Side-chain changes in a nanobody against ribosomal protein uS8

An arginine on a helix of the bacterial small ribosomal subunit protein uS8 was the most distinctive residue of the target site, offering a charged tip for polar partners and a long stem for nonpolar ones. The starting nanobody (VHH) met it with both CDR1 and CDR3. All structures and binding effects reported here were computed, and none were measured.

Target sequence: MYIDLLTKIKNAQAVGKKVLKTRFSRIDKTIADILVRQEFIESTEIKGRPSKRFIFINLRGNRDIEACEFISKPSVHQYAGYKELRSVKGGHGTLIVSTPKGIMTAVEAKREKVGGELLFKIW

Starting nanobody: QVQLVESGGGLVQSGDSLRLSCTASGRISSFALMGWYRQAPGKRRELVADIFFSGSIDYADSVKGRFTISRDNTKDTVYLQMNSLKPEDTAVYYCNAWRFIGNLNYWGKGTQVTVSS

Predicted starting complex, target first:
Amino acid sequence: MYIDLLTKIKNAQAVGKKVLKTRFSRIDKTIADILVRQEFIESTEIKGRPSKRFIFINLRGNRDIEACEFISKPSVHQYAGYKELRSVKGGHGTLIVSTPKGIMTAVEAKREKVGGELLFKIW
Amino acid sequence: QVQLVESGGGLVQSGDSLRLSCTASGRISSFALMGWYRQAPGKRRELVADIFFSGSIDYADSVKGRFTISRDNTKDTVYLQMNSLKPEDTAVYYCNAWRFIGNLNYWGKGTQVTVSS
């Protein structure tokens, strides 16, 4: 679950770790790539054998994760159409949305005219 | 529904090149991950290469340096350039596309690649 990934990254950054190693999943890699694009982490690399792969996350981004607010939870899923995303901000955060066109920021989703499930805010 | 259409397979000689392509049809586009798998007779289907929407790529060790994967996100199309082909590359090559929402996998019907010595 990507919630565990976000917690691991936040905790590792808080104690000044430079690299985080975590088990590979397509979900986690997809989220990590978004965090790279949003400059919360520097880069990622997949290593290991095909049957036992890992994601190596270089944590020195331009922005440390200060906080996460999880919006969709295992028992509660929240959705928004792209027109409703225009009111999303907070001044401090980036909203991540799962859309039919991929996982992206709310700004990107609005530009692509797609809505989706609201996953989390991060700042 | 989503259909994946592969093309570009065939019979070639050792050392030759082939280029596979796969296009996802349907109204829903933009897969988080697209890739190629292959299956030789009597073997399990194995990953050849994956490419994420972000451009991040993973290759099987056996094809690194010889195969190149790329994608056109605007067309939901993935390509596999296969250079320096060897007889052990002989297999049916399957296109795979994965959607994050719903955790859904889609597979093509496969295209045969045969490399003679």

Residues were numbered sequentially along each chain, without an antibody numbering scheme. Each step changed the incumbent, the best design up to that point, and was compared with it.

Step 1 combined S30V and N103L. Binder S30, in CDR1, lay against target K101 and hydrogen-bonded to its backbone, while N103, in CDR3, only grazed the helix arginine, target R26. Owing to these changes, the complex was predicted to weaken greatly. The variant could not be placed with confidence. Valine cannot make the serine's hydrogen bond, a plausible cost, but the two changes were not separated.

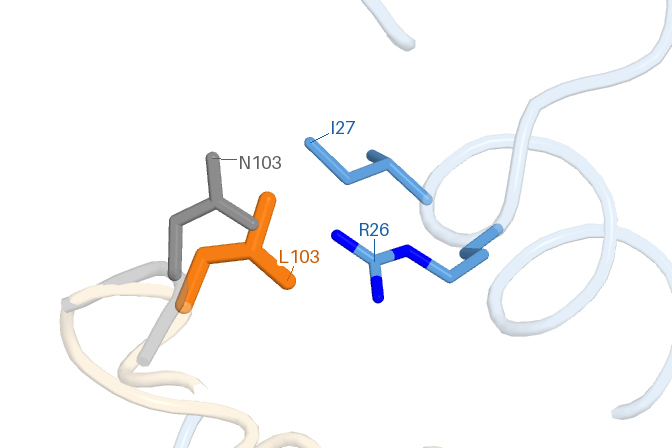
N103L near target R26 and I27, with the variant laid onto the earlier pose; the old side chain is gray, the new one orange and the target's residues blue. Dashes in these pictures mark polar contacts in a single prediction; the text counts only contacts that most of the models share.

Step 2 made A32D in CDR1, where the alanine lightly touched target T30. The variant's affinity was estimated to be far lower than the incumbent's, and no reliable pose emerged. Aspartate probably brought extra bulk and a charge into a close space where it would be poorly solvated.

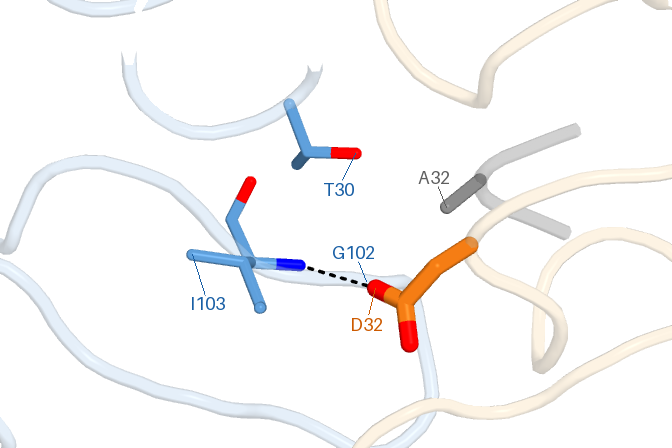
A32D with target T30, G102 and I103.

Step 3 paired S29H with N105E. Binder S29, in CDR1, brushed target P100, and N105, in CDR3, hydrogen-bonded to target R26. With these changes, the binder was expected to hold the target more avidly, and the variant became the incumbent. H29 still only brushed P100, whereas E105 formed a salt bridge with R26. A carboxylate suits arginine's positive tip, although this step alone could not divide the credit.

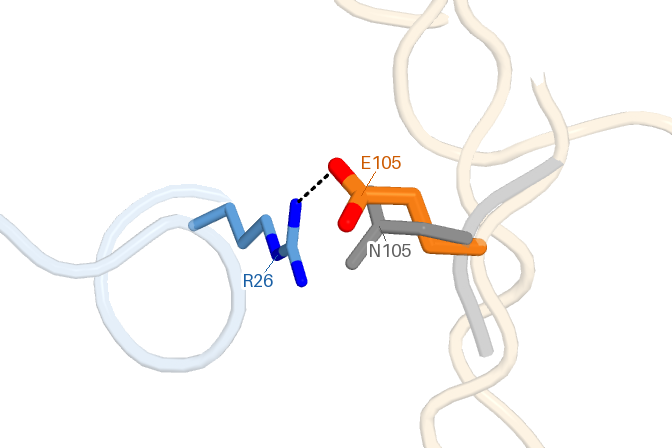
N105E beside target R26, with the old binder laid onto the new pose.

Step 4 introduced S30H and F100L. Binder S30 now hydrogen-bonded to the backbone of target P100 and still rested on target K101. Binder F100, in CDR3, sat in a largely nonpolar patch formed by target I27, T30, I31, I103 and L119. The pair of changes left the modelled complex much weaker, with no dependable pose. Leucine may have underfilled the patch, histidine may have crowded the target loop, or both.

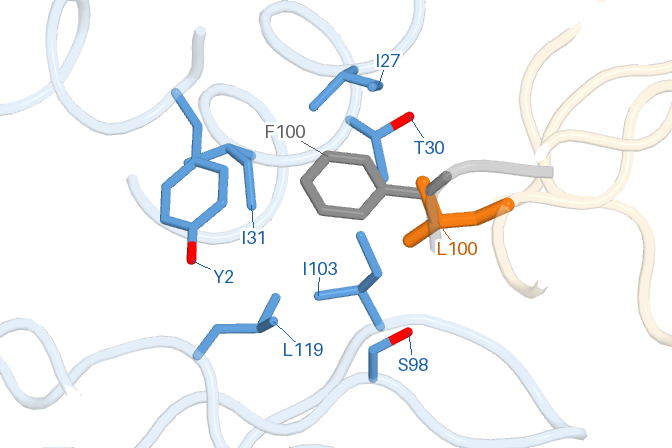
F100L among target Y2, I27, T30, I31, I103 and L119.

Step 5 made L33F in CDR1, replacing a leucine that rested against target R26. Estimated affinity fell far below that of the incumbent, and the binder's position became uncertain. The leucine presumably fitted closely along the arginine, leaving little room for a broad, rigid ring.

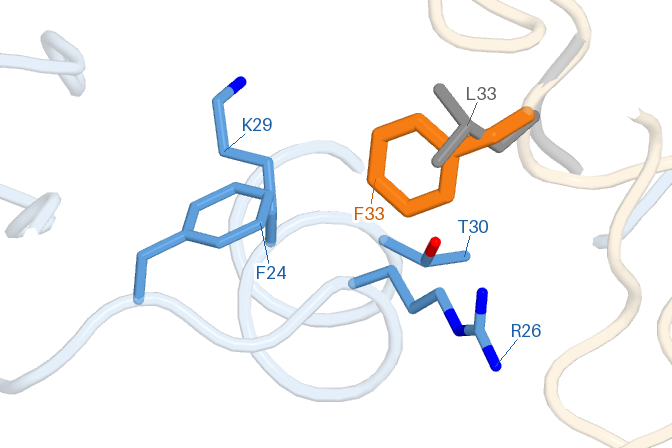
L33F near target F24, R26, K29 and T30, with the variant laid onto the earlier pose.

Step 6 made F52L in CDR2, where the phenylalanine lay against target F24, R26 and K29. With F52L, the binder was predicted to bind far less avidly. No trustworthy pose was found. Since leucine is also nonpolar, the result suggested a need for the ring's size and flat shape, which suit an aromatic neighbour and the stems of long basic side chains.

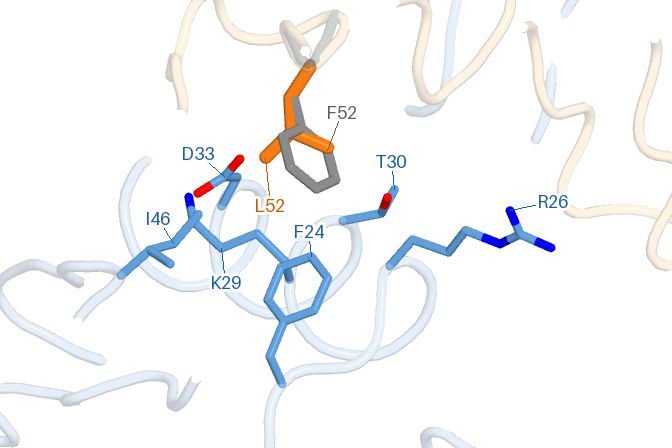
F52L near target F24, R26 and K29, with the variant laid onto the earlier pose.

Step 7 combined S30W and F52T, replacing the serine that bonded to the backbone of target P100 and the ring that covered target F24, R26 and K29. Owing to these changes, the computed complex weakened sharply and lacked a well-defined pose. Tryptophan is far bulkier than serine, and threonine offers much less surface than phenylalanine, so either could have been responsible.

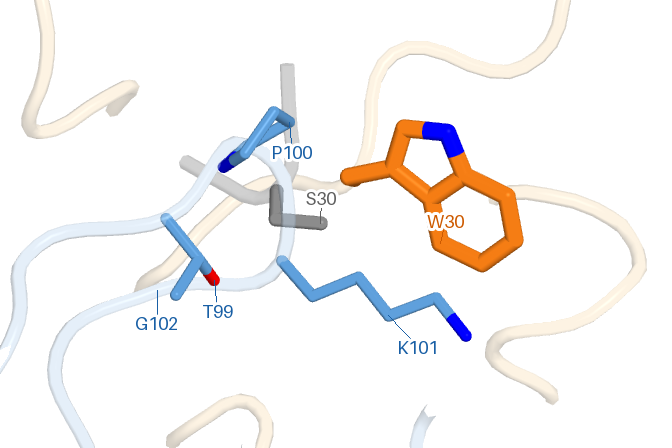
S30W beside target T99, P100, K101 and G102.

Step 8 made D50E in CDR2, where the aspartate formed a salt bridge with target R53. The variant's affinity was estimated to be higher than the incumbent's, and the change was carried forward. E50 kept the bridge, and binder Y37, in the framework, and N96, in CDR3, gained hydrogen bonds to target R26. The longer side chain may have reached R53 while letting the binder settle more favorably around R26.

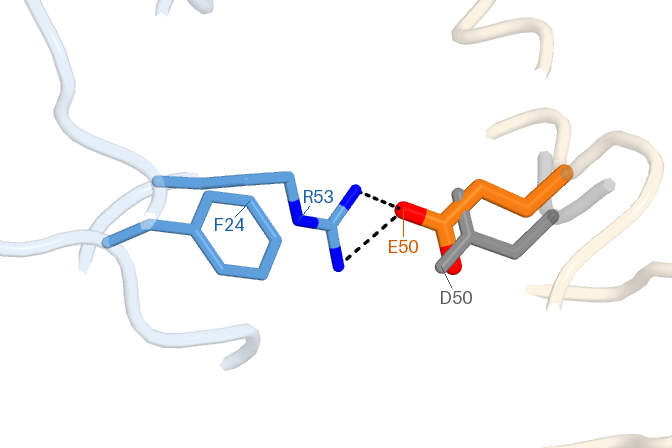
D50E with target F24 and R53.

Step 9 made I101K in CDR3, where the isoleucine touched target S98 and E117. With I101K, the binder was expected to bind more avidly, and this variant took over as incumbent. The new lysine lay against target Y79 instead. Its long stem may have suited the tyrosine ring while its charge stayed in water. No salt bridge with E117 appeared, and the contacts explained the gain only in part.

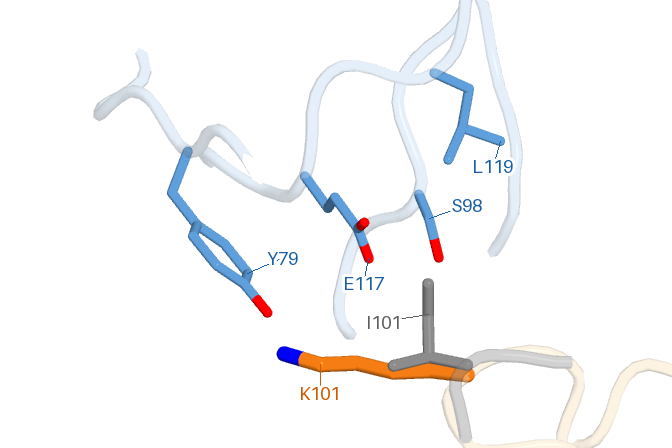
I101K among target Y79, S98, E117 and L119.

Step 10 made S54T in CDR2, where the serine touched target D33 and hydrogen-bonded to it. The change was predicted to weaken the complex greatly. T54 nevertheless kept both interactions and also reached target R37, so the contacts did not explain the loss. The added methyl group may have strained the loop or its fit against the helix.

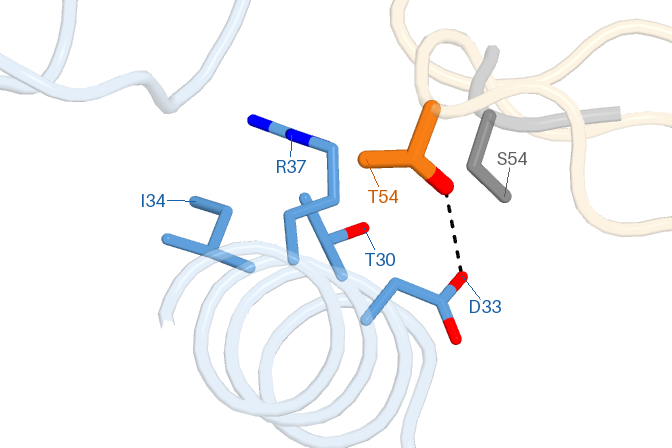
S54T with target T30, D33, I34 and R37.

Step 11 made L33K, again replacing the leucine against target R26. The variant's estimated affinity was much lower than the incumbent's, and its pose was unreliable. Lysine would have placed a positive charge beside the arginine. Together with L33F, this suggested that the position needed a side chain both uncharged and compact.

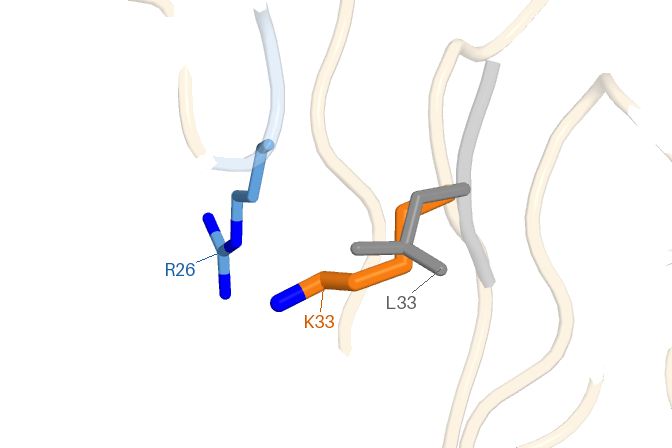
L33K near target R26, with the variant laid onto the earlier pose.

Step 12 combined D58W and L104Q. Binder D58, in CDR2, touched target I46 and formed a salt bridge with target R53, while L104, in CDR3, had no persistent contact with the target. With both changes, the binder was predicted to bind more avidly, and both entered the incumbent. W58 spread across target I46, P50 and R53, and Q104 made no lasting contact either. The broad indole probably repaid the lost salt bridge, since E50 still paired with R53, but a contribution from L104Q could not be excluded.

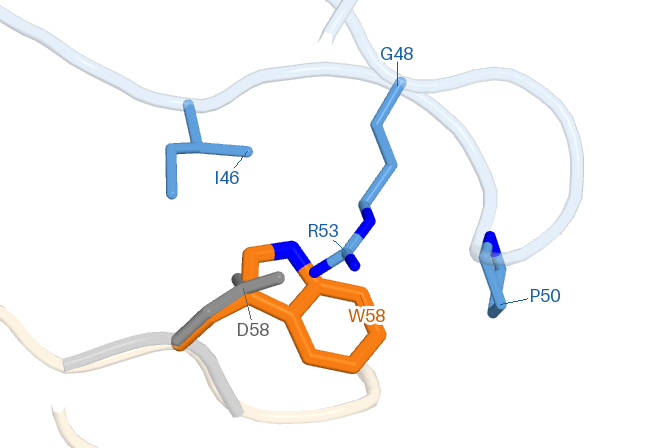
D58W with target I46, G48, P50 and R53.

Step 13 made H29S, restoring the original serine where the histidine grazed target P100. Owing to H29S, the modelled complex weakened, and H29 was retained. S29 brushed target K101 and G102, and binder F52 gained contact with target I46. However, binder S30 no longer rested on target K101, and binder S56 lost a hydrogen bond to target D33. The histidine therefore seemed to help indirectly, perhaps by shaping CDR1 and the way the binder was seated.

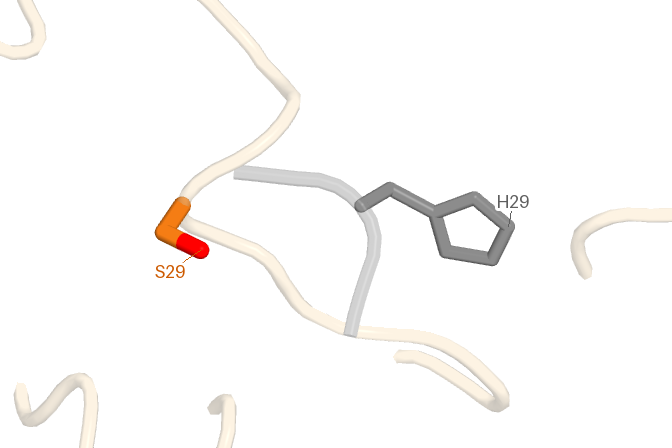
H29S, with the old binder laid onto the new pose and no target residue close enough to be drawn.

Step 14 paired A32D with F52Y. Binder A32 lightly touched target T30, and F52 lay on target F24 and K29. Affinity was estimated to be far below the incumbent's, and no convincing pose was obtained. A32D alone had already caused a large predicted loss, so the step revealed little about whether position 52 could accept tyrosine.

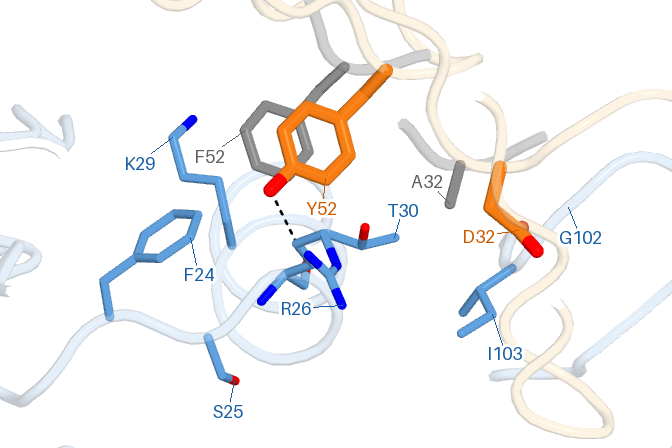
F52Y and A32D with target F24, R26, K29, T30 and I103.

Step 15 combined H29S and L33F, replacing the histidine near target P100 and the leucine against target R26. With these changes, the binder was expected to bind much less avidly. F33 did lie against R26, S29 grazed target K101, and the shifts at binder S30, F52 and S56 repeated those of step 13. The loss exceeded that from H29S alone, which suggested again that the ring fitted worse than leucine, even while touching the same residue.

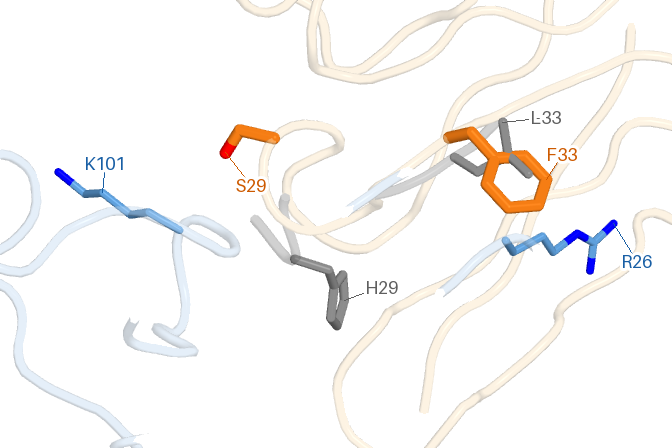
L33F and H29S with target R26 and K101, with both changed positions shown.

Step 16 introduced F52P and E105Q, replacing the ring on target F24 and K29 and the glutamate paired with target R26. Owing to these changes, the complex was predicted to weaken greatly. P52 only skimmed target K29 and D33, and Q105 held no lasting contact. Binder S56 lost its hydrogen bond to D33 and gained a backbone one with K29. Losing the aromatic surface and losing the salt bridge probably both mattered, in unknown proportion.

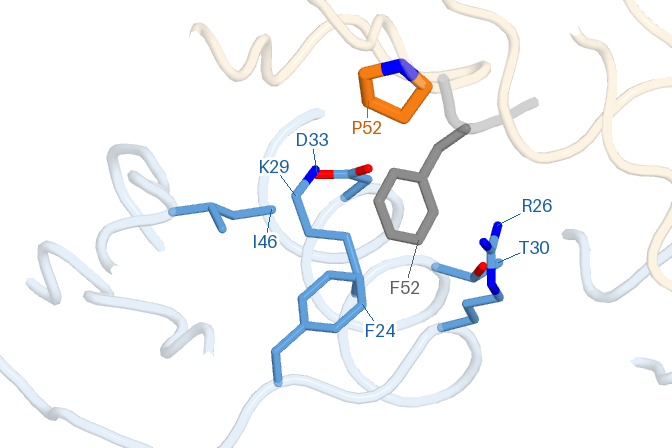
F52P with target F24, R26, K29, D33 and I46.

The best design overall came from step 12 and carried S29H, D50E, D58W, I101K, L104Q and N105E. Its predicted binding was far better than that of the starting nanobody, and its interface was modelled with confidence.

Final nanobody: QVQLVESGGGLVQSGDSLRLSCTASGRIHSFALMGWYRQAPGKRRELVAEIFFSGSIWYADSVKGRFTISRDNTKDTVYLQMNSLKPEDTAVYYCNAWRFKGNQEYWGKGTQVTVSS

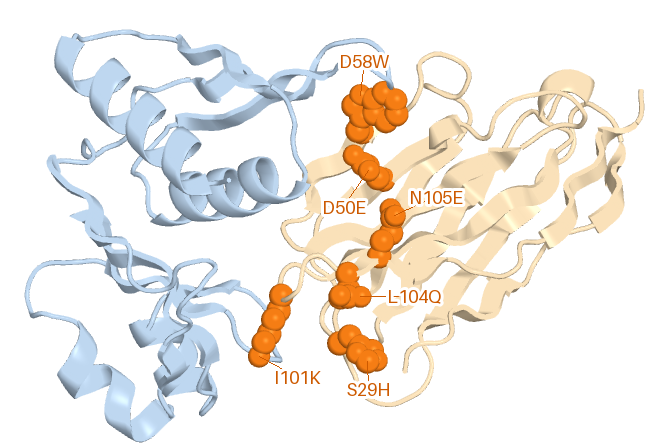
The whole final complex, with the target pale blue, the binder pale orange and the side chains that differ from the start as orange spheres.

The predictions favored a binder that surrounded target R26, with L33 and W98 packed against it, Y37 and N96 hydrogen-bonded to it and E105 paired with its charge. They favored large aromatic side chains elsewhere: F52 on target F24 and K29, W58 across target I46, P50 and R53, and F100 in the patch of target Y2, I27, T30, I31, I103 and L119. Target R53 was better served by glutamate than aspartate at binder position 50. Small serines at binder positions 30, 54 and 56 supplied hydrogen bonds to the target's P100 backbone, D33 and K29, while histidine at 29 and lysine at 101 were preferred at the margins.

The predictions argued against aspartate at binder position 32, a ring or positive charge at 33, leucine in place of the ring at 52, and even an added methyl group at 54. Replacing S30 or F100, or removing the charge of E105, also fared poorly, although only alongside other changes.